# Substitutions in a minibinder against a YCII-related domain-containing protein

Our target is a YCII-related domain-containing protein.

Target sequence: MKYLVLIFGDTDTTWTGSGEDVATIRALTELKHELAASGELVSSEGLDFPSAGKVVQIRDGVRVVTDGPFGEAKEQIAGFFMIDTSDERAQEIAGQVSAVVGDRVELRETLLSAP

Starting minibinder sequence: MNKKKEKELEPILEDARRAFFRLLEELDGPDITFKEFMEFAEGLATGNKEILSKFSPELIEILKKAIESDKGLKALYEFAKENPEVVREVAKSQ

Every structure here is predicted, and every statement about binding is inferred from those models, not measured.

## R18L and D31M

We begin with R18L in the binder's first helix and D31M in the following loop. Predicted binding is far weaker than for the starting design, which remains our baseline.

R18 forms a salt bridge with target D48, which leucine cannot do, while D31 only grazes target V22 and R26. The lost charge pair is a reasonable suspect, but two things change at once, and the variant cannot be placed reliably on the target.

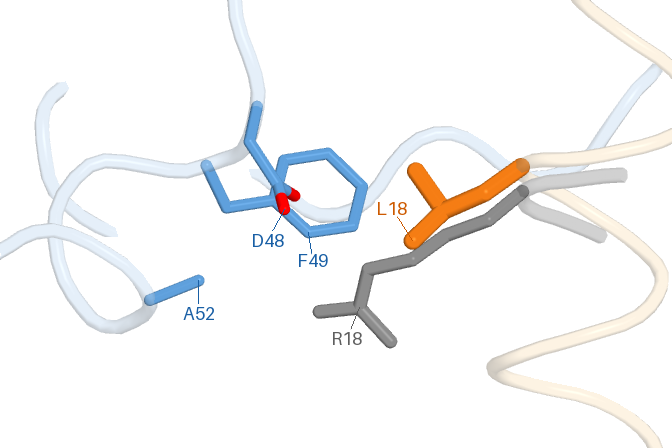
R18L near target D48, F49 and A52, with the old side chain in gray, the new one in orange and target residues in blue. These views use one predicted model apiece and draw its polar contacts as dashes; the text goes by what most predictions agree on, which may be fewer bonds.

## F21T

Next comes F21T, in the first helix. This variant ranks lower.

The phenylalanine ring rests against target W15, G17 and I25, whereas threonine hardly reaches W15 and I25. A small, polar side chain probably covers too little of this hydrophobic patch. The baseline stands.

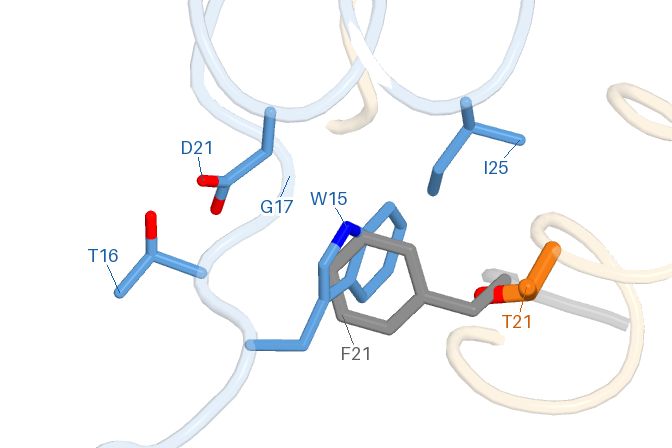
F21T with target W15, T16, G17, D21 and I25.

## L24F and G29E

Now we combine L24F in the first helix with G29E in the loop. The pair is predicted to be strongly deleterious, and we leave it behind.

In the baseline, L24 lies against target V22 and I25, and the G29 backbone hydrogen-bonds to target R26. Glycine allows backbone angles that glutamate resists, so the loop may be strained. With no trustworthy model of this complex, though, we cannot assign blame.

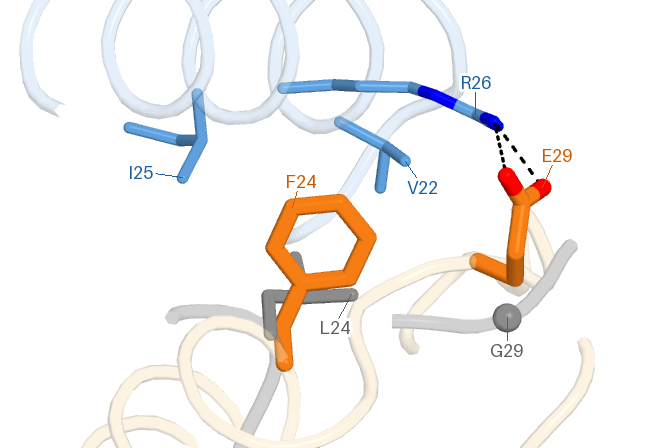
L24F and G29E beside target V22, I25 and R26.

## F21I and D31N

This variant carries F21I in the helix and D31N in the loop. Predicted affinity is higher, and both substitutions enter the baseline.

Isoleucine keeps the contacts with target W15 and I25 but gives up G17. N31, like the aspartate before it, only skims target V22 and R26. Elsewhere, binder L24 gains contact with target R26, and binder R17 loses target T16. A compact hydrophobic side chain at 21 may let the helix settle differently, but we cannot separate that from removing the charge at 31.

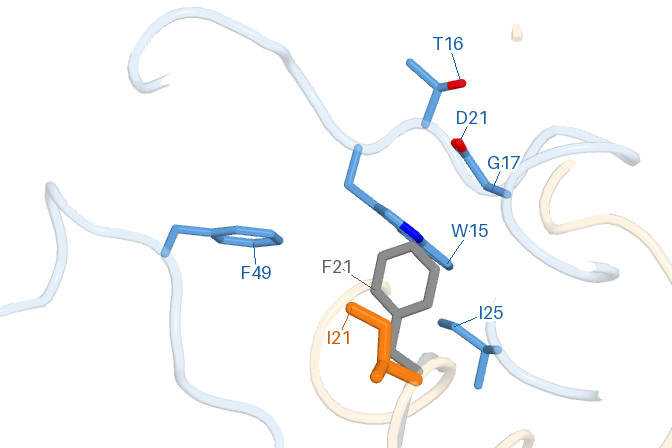
F21I among target W15, T16, G17, D21, I25 and F49.

## E26Q

What about E26Q, at the start of the binder's loop? It is predicted to be neutral.

Both glutamate and glutamine make a backbone hydrogen bond with target R26. Since that bond survives, the negative charge appears dispensable. We keep E26.

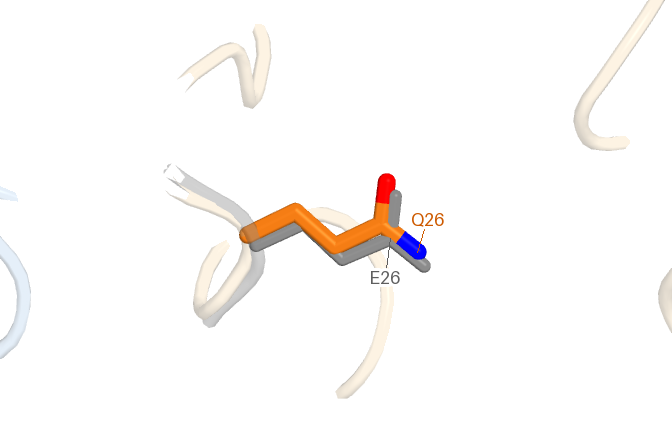
E26Q, with no target residue close enough to be drawn.

## R18N

Back in the first helix, we take R18N alone. Predicted binding is much weaker.

Arginine lies along target D48 and F49 and forms the salt bridge with D48. Asparagine, shorter and uncharged, makes only marginal contact with D48. This single substitution shows that the position matters, most likely for its reach and positive charge, a reading that also fits the earlier R18L variant. R18 stays.

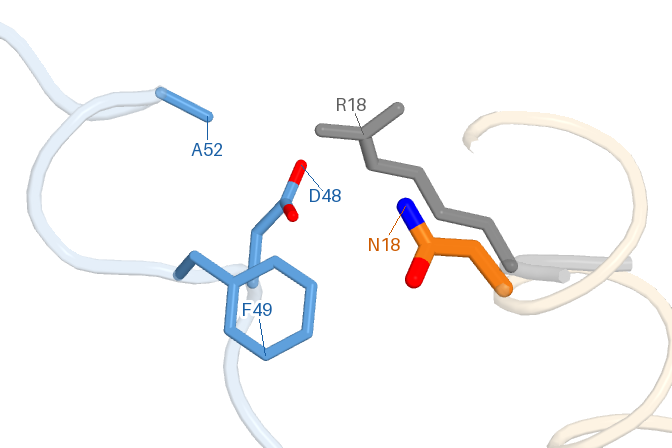
R18N near target D48, F49 and A52.

## I21E and L27F

Here we pair I21E in the helix with L27F in the loop. The variant ranks far lower and is set aside.

Baseline I21 meets target W15 and I25, while L27 contacts target H33 and makes a backbone hydrogen bond with target R26. The variant's placement is too uncertain to give us new contacts. Pressing a carboxylate against a hydrophobic patch is usually costly, although the added ring at 27 could also contribute.

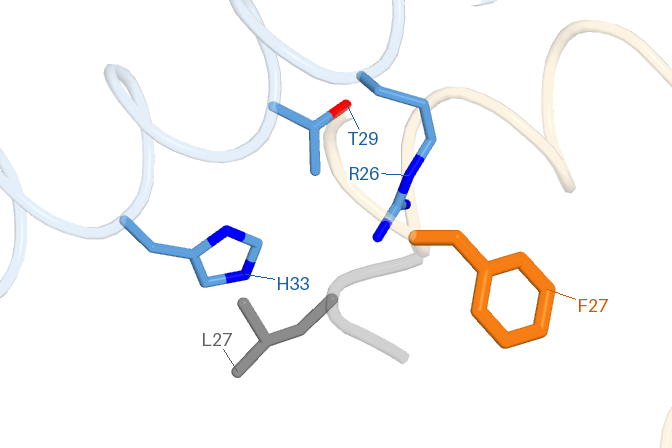
L27F, with the variant laid onto the earlier design's pose, near target R26, T29 and H33.

## I21F and D28A

Now I21F restores the helix's original phenylalanine, together with D28A in the loop. Predicted affinity is lower, so the baseline holds.

F21 still contacts target W15 and I25, and binder residue 28 only brushes target R26 either way. The changes lie around them. Binder R17 regains target T16, and binder N31 engages target V22 and R26. However, binder L24 and E26 lose their backbone hydrogen bonds to R26, and L27 leaves target H33. The larger ring may shift the helix and loop, though D28A could share responsibility.

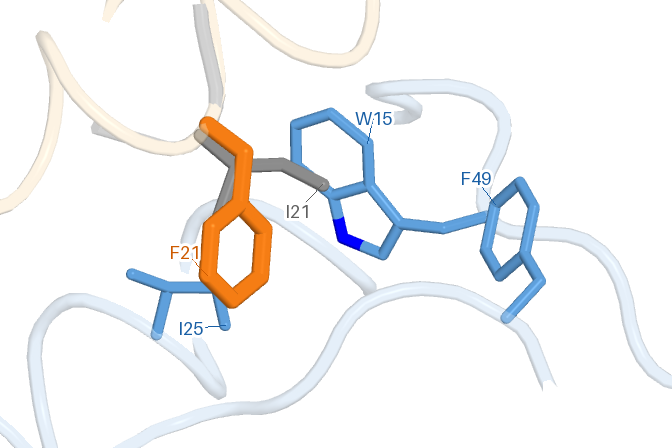
I21F with target W15, I25 and F49.

## L27Q

We turn to L27Q, in the loop. Predicted binding is essentially unchanged.

Glutamine preserves both the contact with target H33 and the backbone hydrogen bond with target R26. This position does not seem to need a hydrophobic side chain. The baseline retains leucine.

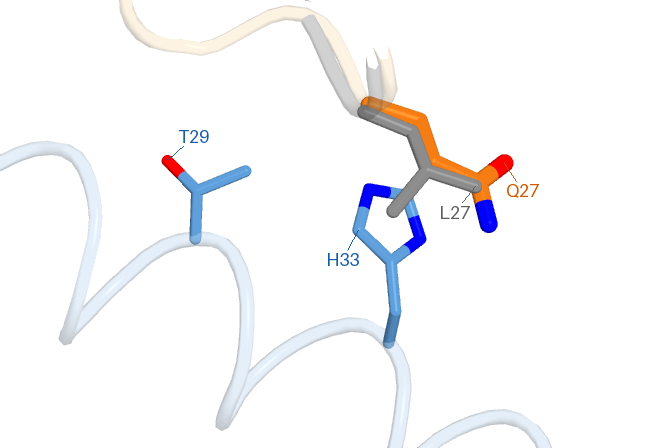
L27Q beside target T29 and H33.

## L27P

At the same position, we try L27P. It ranks about level with the baseline and is not carried forward.

Proline restricts the backbone and has no amide hydrogen, yet the contact with target H33 and the backbone bond to target R26 persist. That makes sense if residue 27 accepts the bond through its carbonyl oxygen, which proline still offers.

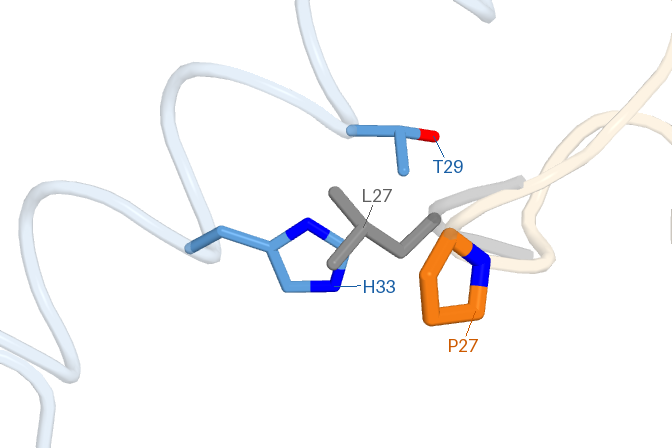
L27P beside target T29 and H33.

## I21L

The next substitution, I21L, exchanges a helix residue for its isomer. It is predicted to be deleterious, and isoleucine stays.

Both side chains sit against target W15 and I25, so the contacts do not explain the difference. Moving the branch point away from the backbone might alter the fit, but that is conjecture.

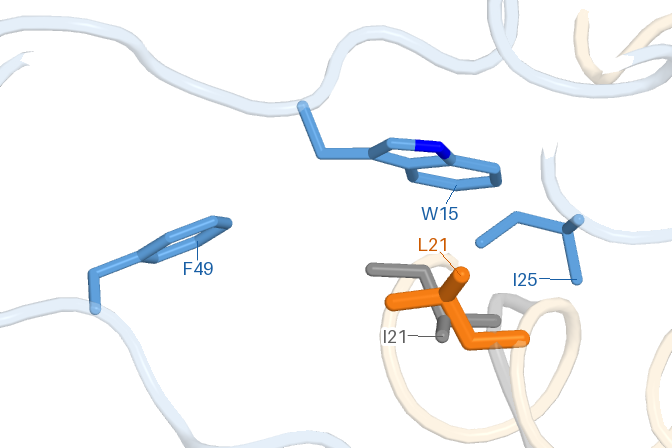
I21L with target W15, I25 and F49.

## E26D

With E26D, we shorten a loop side chain and keep its charge. Predicted affinity is about the same.

The backbone hydrogen bond with target R26 remains, and binder L27 picks up a contact with target E30, to no evident benefit. Glutamate, glutamine and aspartate all serve at 26, suggesting that the main chain does the work. Our baseline is unchanged.

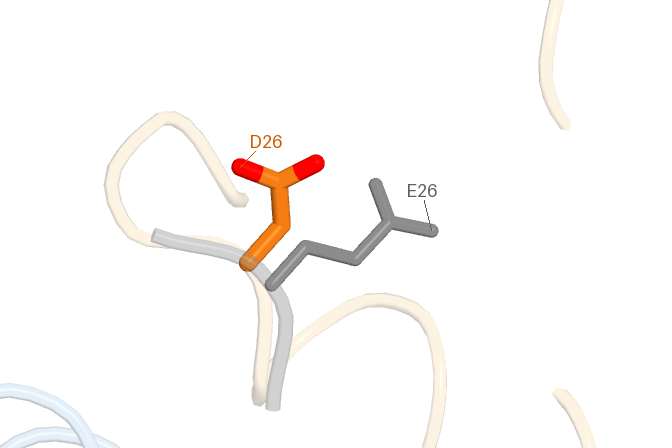
E26D, with no target residue near enough to show.

## E25S

At the end of the first helix, we make E25S. Predicted binding is stronger, and this variant becomes the baseline.

Glutamate makes only glancing contacts with target I25, T29, K32, H33 and G46. With serine, a backbone hydrogen bond to K32 appears. You might expect glutamate to suit a nearby lysine, but the model shows no salt bridge between them. The smaller residue plausibly lets K32 approach the binder's backbone.

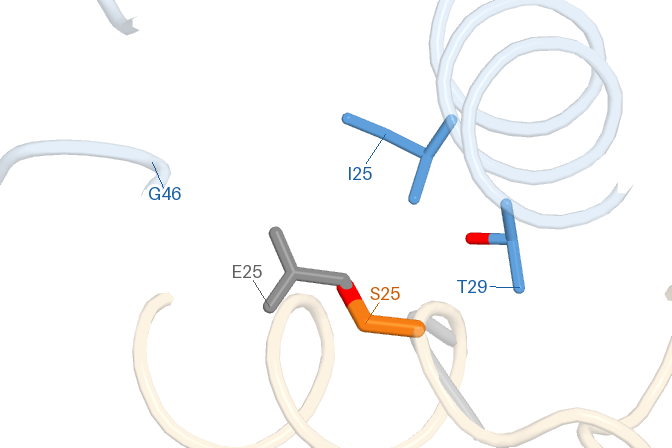
E25S near target I25, T29 and G46.

## I32Y

Farther along the binder's loop comes I32Y. Predicted affinity is far lower, so we keep isoleucine.

Neither side chain does more than graze target V22, but the interface rearranges. Binder L24 and E26 lose their backbone hydrogen bonds to target R26, and L24 also loses its packing against that residue. In exchange, binder P30 gains a backbone bond to R26, and N31 meets target V22. The bulky tyrosine may reshape the loop and disturb the interface indirectly.

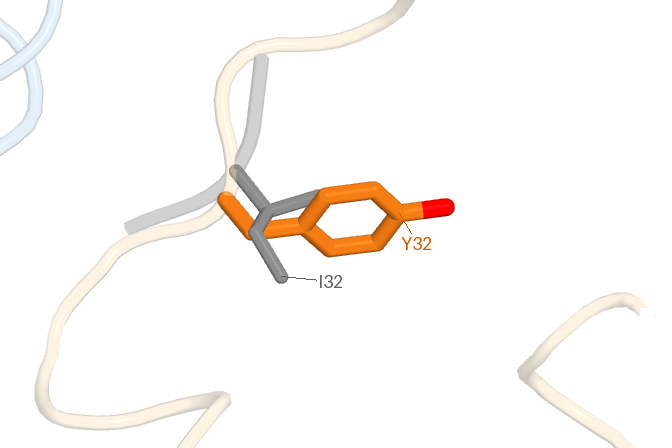
I32Y, with no target residue within drawing distance.

## A19G

Next, A19G removes a methyl group from the first helix. The substitution is predicted to be beneficial, and we carry it forward.

Neither residue has a consistent contact with the target, but neighboring binder F20 now lies against target V22. Glycine usually destabilizes a helix. Here it may allow a small adjustment that brings F20 into place, though the contacts at 19 itself offer no explanation.

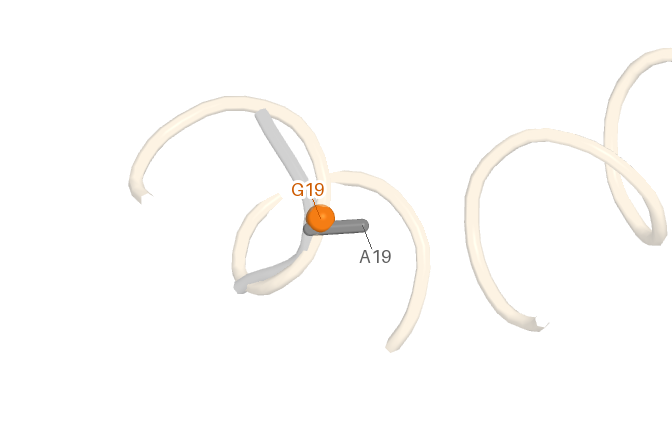
A19G, with no target residue close enough to appear.

## I21L with G19 and S25 present

We revisit I21L, now on a baseline containing G19 and S25. This time it is predicted to be neutral, and I21 remains.

Leucine keeps target W15 and I25 and also reaches target F49. That added contact may offset whatever disadvantaged it earlier. Notice that the same substitution can fare differently once its neighbors change.

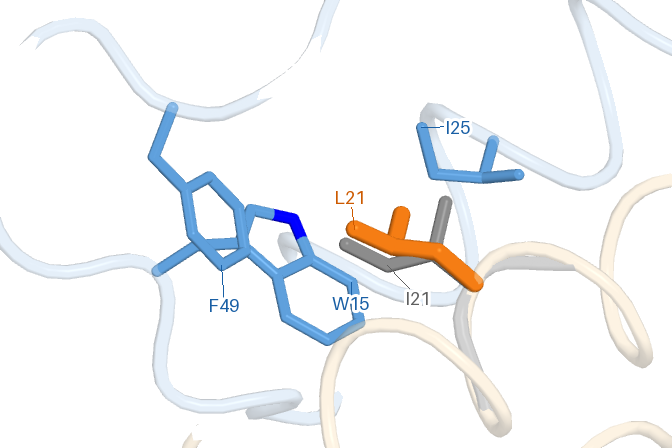
I21L in this later baseline, with target W15, I25 and F49.

## L24F

Now we take the helix substitution L24F by itself. It ranks about the same as the baseline, which keeps leucine.

Both residues contact target V22, I25 and R26 and make a backbone hydrogen bond with target T29. With phenylalanine, binder residues 17 and 24 lose target W15, and residues 24, 26 and 27 lose their backbone bonds to R26. Meanwhile, binder E26 hydrogen-bonds to target H33, and L27 gains target T29 and E30.

These trades apparently balance. That casts suspicion on G29E in the earlier pair, although the baseline has since changed.

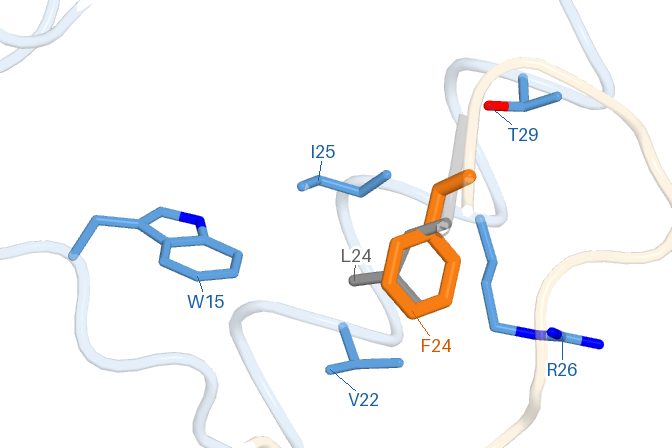
L24F among target W15, V22, I25, R26 and T29.

## S25Q and I32V

This variant joins S25Q at the helix end with I32V in the loop. Predicted binding is weaker, and neither is adopted.

Glutamine loses the backbone hydrogen bond to target K32 and returns to the fleeting contacts we saw with glutamate. Valine, like isoleucine, scarcely meets target V22. This fits a preference for a small residue at 25, but we cannot exclude an effect of I32V.

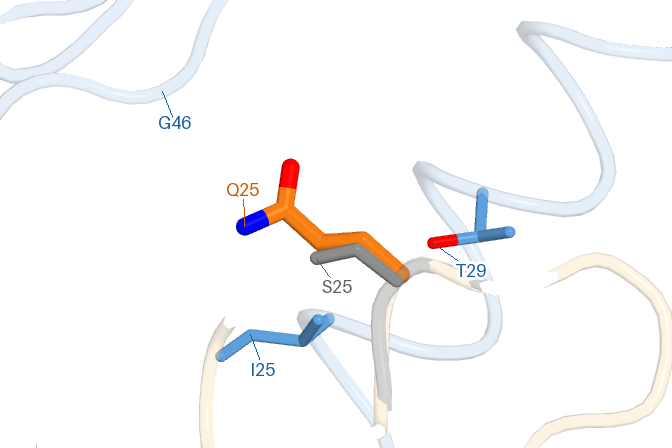
S25Q near target I25, T29 and G46.

## The resulting design

The best design in the series carries A19G, F21I, E25S and D31N. It ranks far higher than the start, and its interface is predicted with confidence.

Final sequence: MNKKKEKELEPILEDARRGFIRLLSELDGPNITFKEFMEFAEGLATGNKEILSKFSPELIEILKKAIESDKGLKALYEFAKENPEVVREVAKSQ

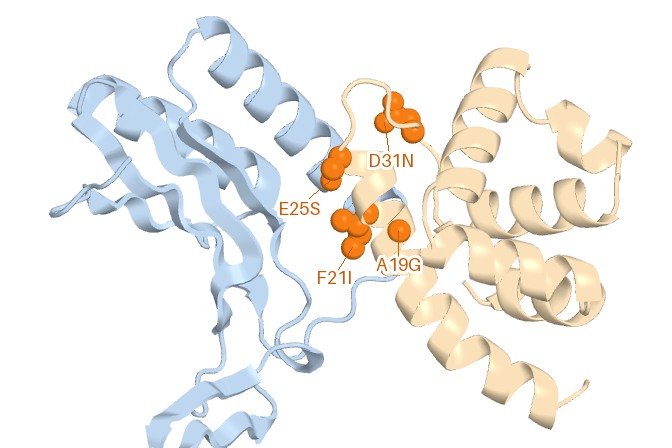
The whole final complex, with the target in pale blue, the binder in pale orange and the side chains that differ from the start as orange spheres.

## What this target wants from a binder

The predictions favor a first helix that offers a charge pair beside a hydrophobic face. Arginine at binder position 18 reaches target D48 and F49. Binder F20, I21 and L24 together cover target W15, V22 and I25, with R17 also against W15. Isoleucine is the best-supported choice at 21, where leucine matches it in only one setting. Position 24 accepts leucine or phenylalanine.

The models also favor backbone hydrogen bonds: from binder 24, 26, 27 and 29 to target R26, from 24 to target T29, from 25 to target K32, and from F34 in the second helix to target G17. Small residues are preferred at 25 and 19, serine and glycine respectively, while 26 and 27 tolerate several side chains.

The predictions argue against giving up R18, putting a polar residue at 21 or placing tyrosine at 32. With less certainty, they also discourage long side chains at 25 and the replacement of G29.